Researcher: A tryptophan in a loop stands out at this site, among helices rich in arginine and leucine. The target is a polyketide cyclase/dehydrase/lipid transport protein from Pseudonocardiaceae.

Its sequence is: MVDETFLAVPPERLAREFADPARWRRLWPDLDLRVFADRGPQGVRWSVVGDAWRGSMEVWLEAVGDGTVLHWFLRVDPVGAPLGRRAATREAQRRQRAAKVLAFALKDRLEAGRPPGVPPAHPDEGPITFA

The starting minibinder, of 79 residues, is: MKKINKITNDSIKIYLYVRPSKEKDKYILEIFLQGKNSVFRIKLLEEEFSDEKEAIKEFDKRVERYKEYLEKLDKEAKQ

Predicted starting complex, target first:
Amino acid sequence: MVDETFLAVPPERLAREFADPARWRRLWPDLDLRVFADRGPQGVRWSVVGDAWRGSMEVWLEAVGDGTVLHWFLRVDPVGAPLGRRAATREAQRRQRAAKVLAFALKDRLEAGRPPGVPPAHPDEGPITFA
Amino acid sequence: MKKINKITNDSIKIYLYVRPSKEKDKYILEIFLQGKNSVFRIKLLEEEFSDEKEAIKEFDKRVERYKEYLEKLDKEAKQ
């Protein structure tokens, strides 16, 4: 599963949402997500070490213009007997819809979260160019 | 004052709260995400306001945006 969403915020601000990456284990307890690499502004990688699933999850924050493309990768294989094709498709679609809602929630909050009455910074004058 | 809204589909639950802070005349907007079959909630946002009406206005705006988005996703899944 791959999901990509553009957010009109710098990667450093978006990275704050992943500053405690261990808490994301609670999103899908069956995957038993364990932090593999915390790359700060560039994102986070988890191992999937659940009883039923093995693989990885990654959030990659790509700087694009004055914003960020949030890349969400999830690769899981069942431990033991494989799922039937229809059941595997349904499971992937469920998790992709959850990732889409999460990305929407971040976009809605972060793009609308400017203090009231504060205009956007000019592209050359933003406080974020030196983090 | 406390306001609560829960928005759900077959994959995820979103909880939105506006509540008074322990600090006098402060109000907190919180948004949580909960995966299907999880007992845990992930806090996505905590935002403080000095004005109750502004906090309620932001709460109502976000509730409407999430409802509209989930309706859009549900329509796309049926196509």

What do the comparisons rest on?

Modeller: Structures and effects alike are computed from a model of the interface, not measured. Each variant is compared with the parent, the best design so far. Mutations are always in the binder, and the residues they contact are the target's.

Researcher: Take Lys36Ile/Asn37Tyr. In this binder loop, Lys36 grazes target Arg94 and Asn37 has no steady partner.

Modeller: The variant comes out ahead in the prediction and becomes the parent. Ile36 still only grazes Arg94, while Tyr37 lies against Asp30 and Arg95 and hydrogen-bonds to Arg94. A ring with a hydroxyl plausibly suits this charged patch, though the mutations share the credit.

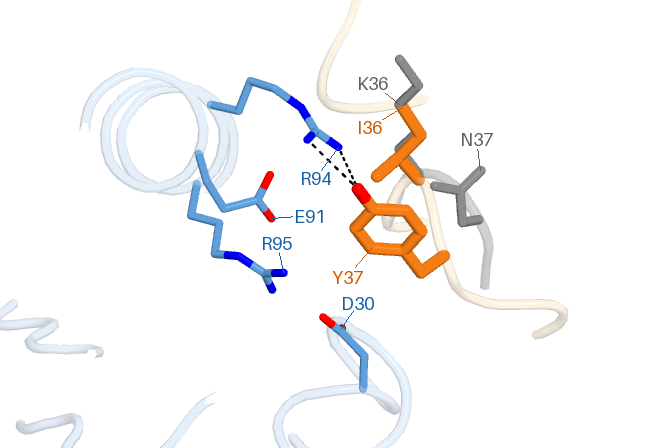
Asn37Tyr and Lys36Ile near Asp30, Glu91, Arg94 and Arg95, with old side chains gray, new ones orange and target residues blue. The close-ups each come from a single predicted structure, whose polar contacts are dashed; only those that persist from model to model count as bonds in the text.

Researcher: What about Ile12Tyr/Tyr69Trp? Strand residue Ile12 rests on Ala98 and Val101, and helix residue Tyr69 on Val101 and Phe104.

Modeller: That is predicted to be strongly deleterious, with no reliable placement of the binder. Enlarging both side chains around Val101 may crowd this parent's interface.

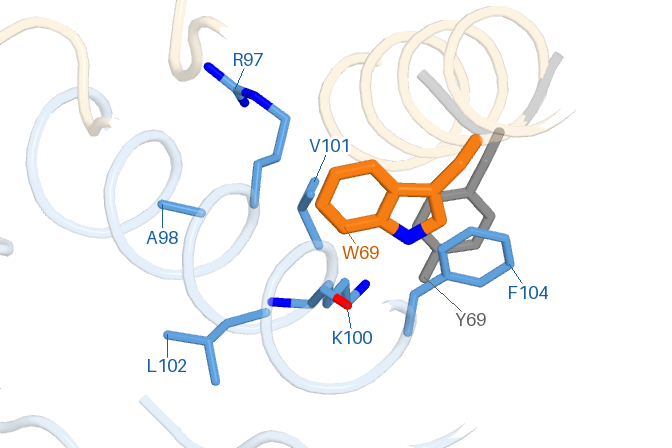
Tyr69Trp, laid onto the parent's pose, near Ala98, Val101 and Phe104.

Researcher: And Tyr37Asn/Tyr69Trp? Tyr37 meets Asp30, Arg94 and Arg95, while Tyr69 covers Val101 and Phe104.

Modeller: It falls far behind in the prediction, again without a dependable pose. Tryptophan is common to both setbacks, but it is never introduced alone, so blame remains uncertain.

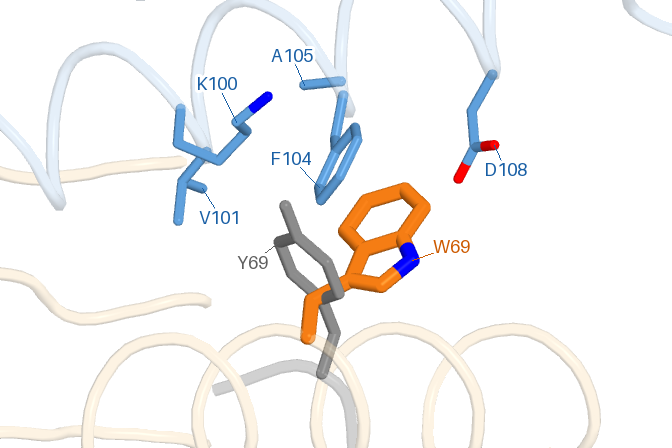
Tyr69Trp near Lys100, Val101, Phe104, Ala105 and Asp108.

Researcher: Gly35Thr/Ile42Met changes neighbouring strands. Gly35 just brushes Leu27, and Ile42 sits against Arg23 and Leu27.

Modeller: This is expected to help, and both mutations carry forward. Thr35 leans on Leu27 and hydrogen-bonds to its backbone, while Met42 adds Trp24 to its partners. The binder shifts, taking Tyr37 from Asp30 and Arg94 toward Trp28, Glu91 and Arg95. Threonine's small polar anchor and methionine's flexible reach probably seat the strands better.

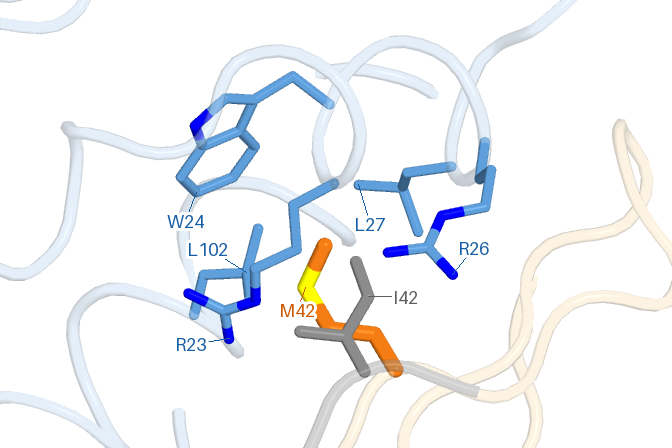
Ile42Met near Arg23, Trp24, Arg26, Leu27 and Leu102.

Researcher: How does Phe40Ile/Tyr69Ala fare? Loop residue Phe40 lies on Arg26. Tyr69 now contacts Lys100, Val101 and Phe104, with a hydrogen bond to the Lys100 backbone.

Modeller: It comes out behind in the prediction. Ile40 merely skims Phe130 and Ala131, and Ala69 keeps only Phe104. The binder moves, and its Thr35 and Ser38 lose their hydrogen bonds to the target backbone. Removing both rings probably sacrifices broad supporting surfaces.

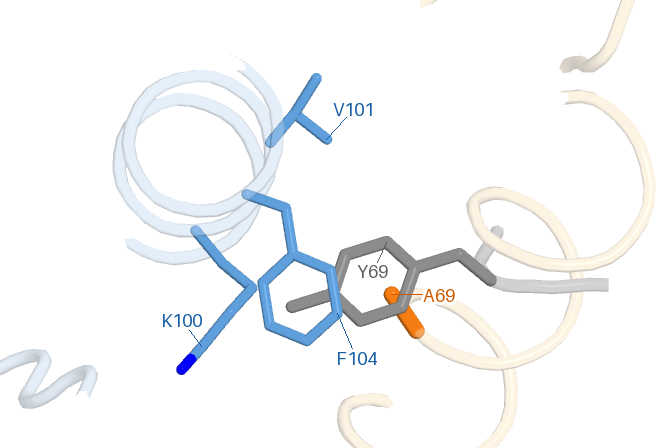
Tyr69Ala near Lys100, Val101 and Phe104.

Researcher: Consider Ile12Tyr/Tyr69Trp on the present parent, where Ile12 touches Ala98 and Val101, and Tyr69 spans Lys100, Val101 and Phe104.

Modeller: Here it is predicted to be neutral, and the parent stays. Tyr12 meets Arg97 and Val101, while Trp69 keeps the packing partners but not the hydrogen bond. Since the same pair was so costly earlier, Gly35Thr/Ile42Met appears to make the extra bulk tolerable.

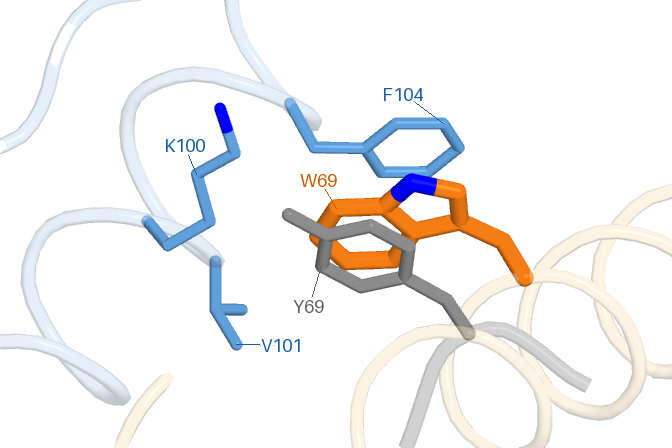
Tyr69Trp near Lys100, Val101 and Phe104.

Researcher: In Glu47Lys/Tyr66Ile, strand residue Glu47 starts with a salt bridge to Arg114, and helix residue Tyr66 rests on Phe104.

Modeller: The pair is expected to hurt badly, and the binder finds no convincing position. Lysine could repel the arginine that glutamate attracts, and isoleucine may not reach as far as the ring.

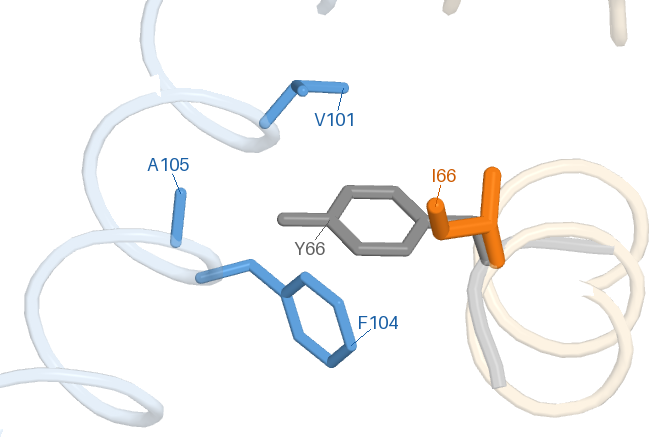
Tyr66Ile, laid onto the parent's pose, near Val101, Phe104 and Ala105.

Researcher: What of Lys26Tyr/Tyr37Arg? The binder's Lys26, in a loop, has no lasting contact. Tyr37 packs against Trp28 and hydrogen-bonds to Glu91 and Arg95.

Modeller: The prediction puts it far behind, with the pose unresolved. Arg37 would bring positive charge close to target Arg94 and Arg95, a plausible penalty, though Tyr26 could also contribute.

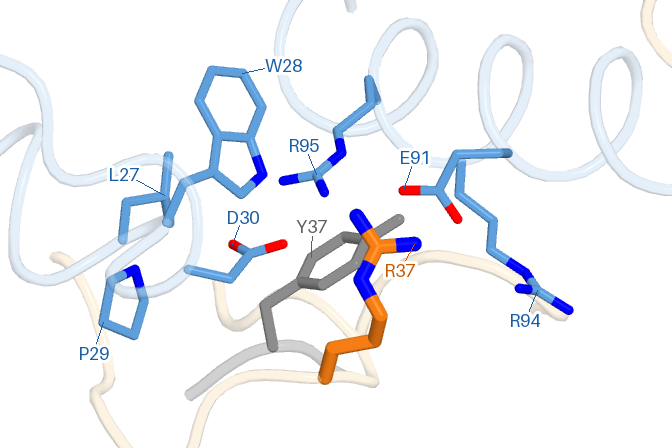
Tyr37Arg, laid onto the parent's pose, near Trp28, Glu91, Arg94 and Arg95.

Researcher: Glu46Leu/Glu58Ser replaces acidic residues. Glu46, on a strand, has no steady partner, and Glu58, on the helix, only approaches Arg114.

Modeller: It is predicted to be highly deleterious, and no trustworthy complex emerges. The contacts don't explain that, although losing negative charge may matter against an arginine-rich site.

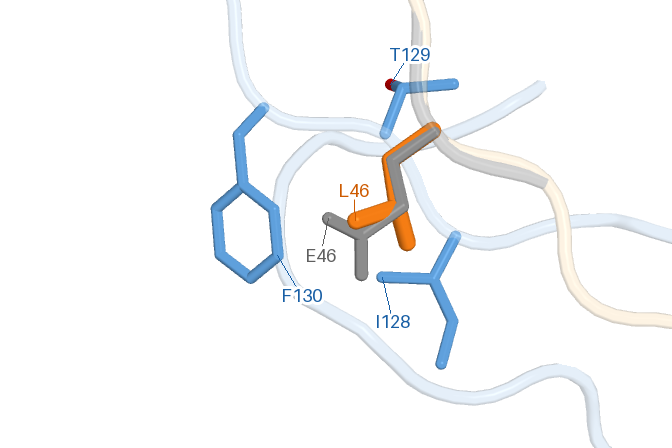
Glu46Leu, laid onto the parent's pose, near Ile128, Thr129 and Phe130.

Researcher: Take Tyr37Asn/Arg62Lys/Tyr69Trp. Tyr37 meets Trp28, Glu91 and Arg95, and Tyr69 covers Lys100, Val101 and Phe104. Helix residue Arg62 forms a salt bridge with Asp108 but sits near Arg114.

Modeller: This variant comes out ahead in the prediction and is the new parent. Asn37 touches Asp30 and retains a hydrogen bond to Arg95. Lys62 keeps the salt bridge without the close approach to Arg114, and Trp69 lies across Phe104, Ala105 and Asp108. Reduced repulsion and a repositioned ring may both contribute. Tyr37Asn/Tyr69Trp fared poorly before, so its effect seems to depend on Lys62, the strand mutations, or both.

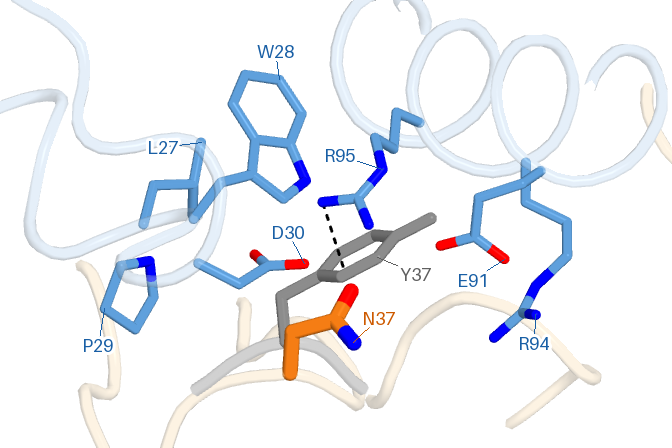
Tyr37Asn near Trp28, Asp30, Glu91 and Arg95.

Researcher: And Ser11Gln/Lys43Arg? Loop residue Ser11 tucks against Arg94, while strand residue Lys43 has no regular contact.

Modeller: A large loss is predicted. The binder adopts a different pose, in which neither new side chain holds a partner. Glutamine may be too long for the space serine occupies.

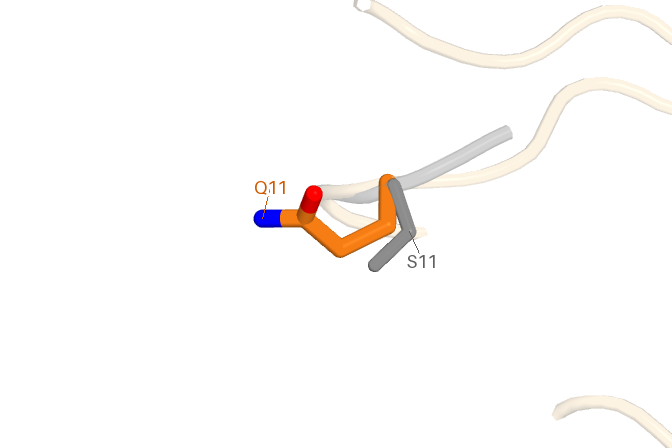
Ser11Gln, with the parent laid onto the variant's pose and no target residue near enough to draw.

Researcher: Ile36Gln/Phe40Leu alters the loop where Ile36 grazes Arg94 and Phe40 rests on Arg26.

Modeller: It is expected to hurt considerably. Gln36 has no steady contact, and Leu40 touches Arg26 and Pro29. Binder Ser38 loses its hydrogen bond to the Arg26 backbone, though binder Arg41 gains a backbone bond to that residue. A flat ring may suit arginine better than a branched chain does, but the contacts hardly explain so large a drop.

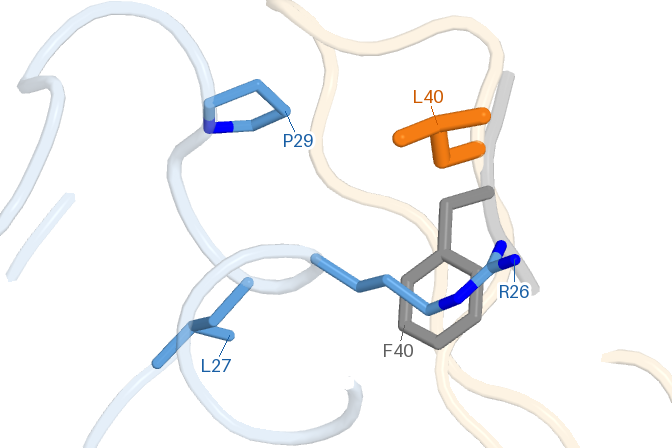
Phe40Leu near Arg26, Leu27 and Pro29.

Researcher: What happens with Thr35Gly/Trp69Tyr? Thr35 bonds to the Leu27 backbone and touches Leu27 and Trp28. Trp69 covers Phe104, Ala105 and Asp108.

Modeller: These reversions land far behind in the prediction. Gly35 holds nothing, and Tyr69 returns to Lys100, Val101 and Phe104. Since tyrosine serves earlier parents well, the lost threonine anchor is a likely cause, though it isn't isolated.

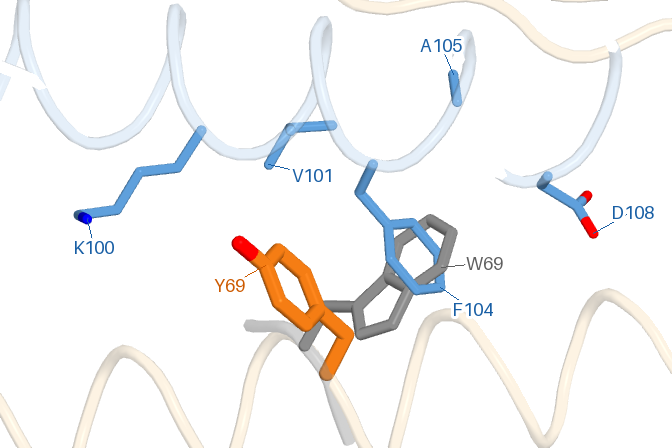
Trp69Tyr near Lys100, Val101, Phe104, Ala105 and Asp108.

Researcher: Consider Val39Thr/Leu44Met. Loop residue Val39 has no steady partner. Strand residue Leu44 touches Ala105, and its backbone hydrogen-bonds to Arg109.

Modeller: The pair is predicted to be beneficial and carries forward. Met44 preserves those contacts and also reaches Leu102 and Leu106, while binder Asn37 gains Trp28. Thr39 remains unengaged. Methionine's unbranched chain probably fills this hydrophobic patch more fully, though an indirect effect of Thr39 is possible.

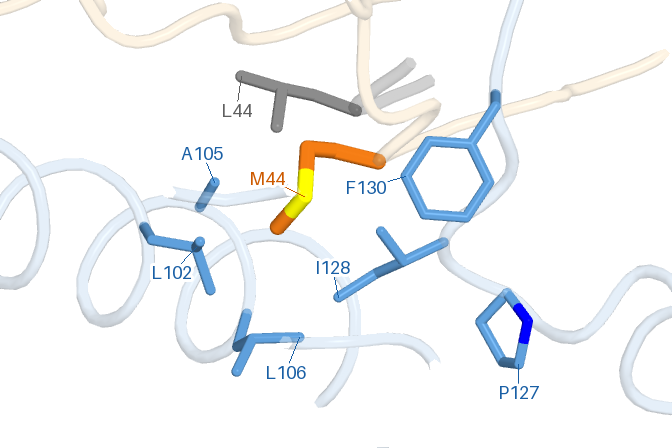
Leu44Met near Leu102, Ala105, Leu106 and Ile128.

Researcher: How about Phe32Val/Ala77Lys? Strand residue Phe32 makes no lasting target contact, and Ala77, near the helix end, sits against Arg97.

Modeller: It comes out far behind in the prediction, lacking a credible pose. Lysine would put bulk and like charge beside Arg97, while losing Phe32 might disturb the binder's own fold.

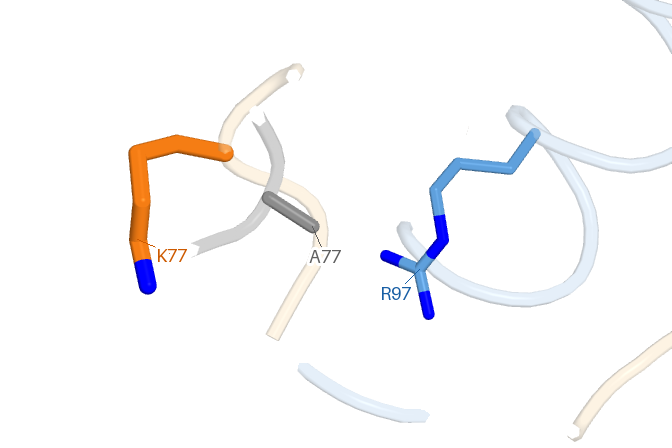
Ala77Lys, laid onto the parent's pose, near Arg97.

Researcher: In Thr35Trp/Arg41Trp, Thr35 starts against Leu27 and Trp28, bonded to the Leu27 backbone. Loop residue Arg41 has no stable partner.

Modeller: The effect is predicted to be severely deleterious, leaving the binder's placement uncertain. Tryptophan lacks threonine's hydroxyl and probably overfills position 35, though Trp41 may share the blame.

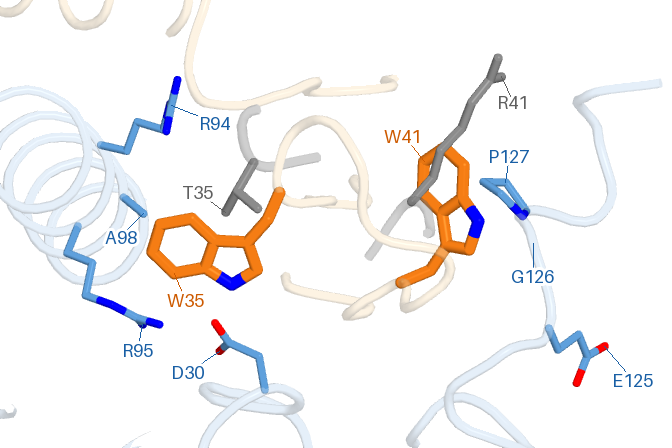
Thr35Trp and Arg41Trp near Asp30, Arg94, Arg95, Ala98 and Pro127.

Researcher: And Arg41Phe/Lys43Asn? Arg41 is unengaged, and Lys43 only skims Pro127 and Ile128.

Modeller: That is expected to hurt greatly, and no arrangement is well supported. Such sparse contacts offer no explanation.

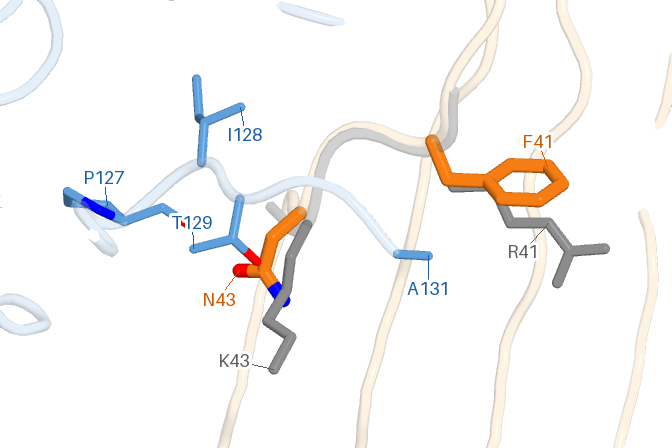
Lys43Asn and Arg41Phe, laid onto the parent's pose, near Pro127, Ile128, Thr129 and Ala131.

Researcher: What about Ser11Met/Arg65Ala? Ser11 nestles against Arg94 and Ala98. Helix residue Arg65 lies on Asp108 and forms a salt bridge with it.

Modeller: The prediction places it far behind, without a settled pose. Alanine cannot make that salt bridge, and methionine, like glutamine, may be too large at position 11.

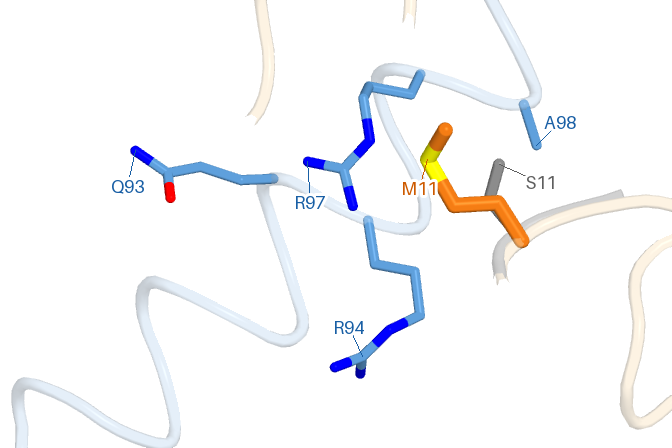
Ser11Met, laid onto the parent's pose, near Gln93, Arg94, Arg97 and Ala98.

Researcher: Which design is best overall?

Modeller: The one carrying Gly35Thr/Lys36Ile/Val39Thr/Ile42Met/Leu44Met/Arg62Lys/Tyr69Trp, with Asn37 restored. It comes out far ahead of the start in the prediction, with a confidently modelled interface.

Its sequence is: MKKINKITNDSIKIYLYVRPSKEKDKYILEIFLQTINSTFRMKMLEEEFSDEKEAIKEFDKKVERYKEWLEKLDKEAKQ

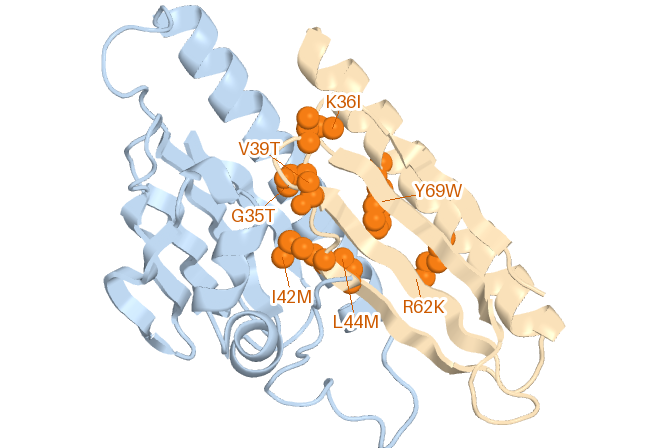
The final complex, with the target pale blue, the binder pale orange and side chains that differ from the start as orange spheres.

Researcher: What does this target want from a binder?

Modeller: The predictions favor hydrophobic coverage of the target helix running through Ala98, Val101, Leu102, Phe104, Ala105 and Leu106. Binder Ile12, Leu33, Met44, Tyr66, Trp69 and Leu73 supply it, with a flexible chain at 44 and an aromatic at 69, where tryptophan's value depends on context. Binder Met42 reaches target Trp24 and Ile128.

They also favor small hydroxyl residues, binder Thr35 and Ser38, bonding to the target backbone at Leu27 and Arg26, with binder Phe40 lying on Arg26. Position 37 accommodates asparagine or tyrosine beside target Trp28. Complementary charges border the interface: binder Asp10 pairs with target Arg97, and binder Lys62 and Arg65 with target Asp108.

The predictions disfavor bulk at binder positions 11 and 35, losing the rings at 40, 66 or 69, and new positive charge facing target arginines, as at 37, 47 and 77. Even residues with little target contact may not be free to change. Because every variant combines mutations, each preference for a single position remains an inference.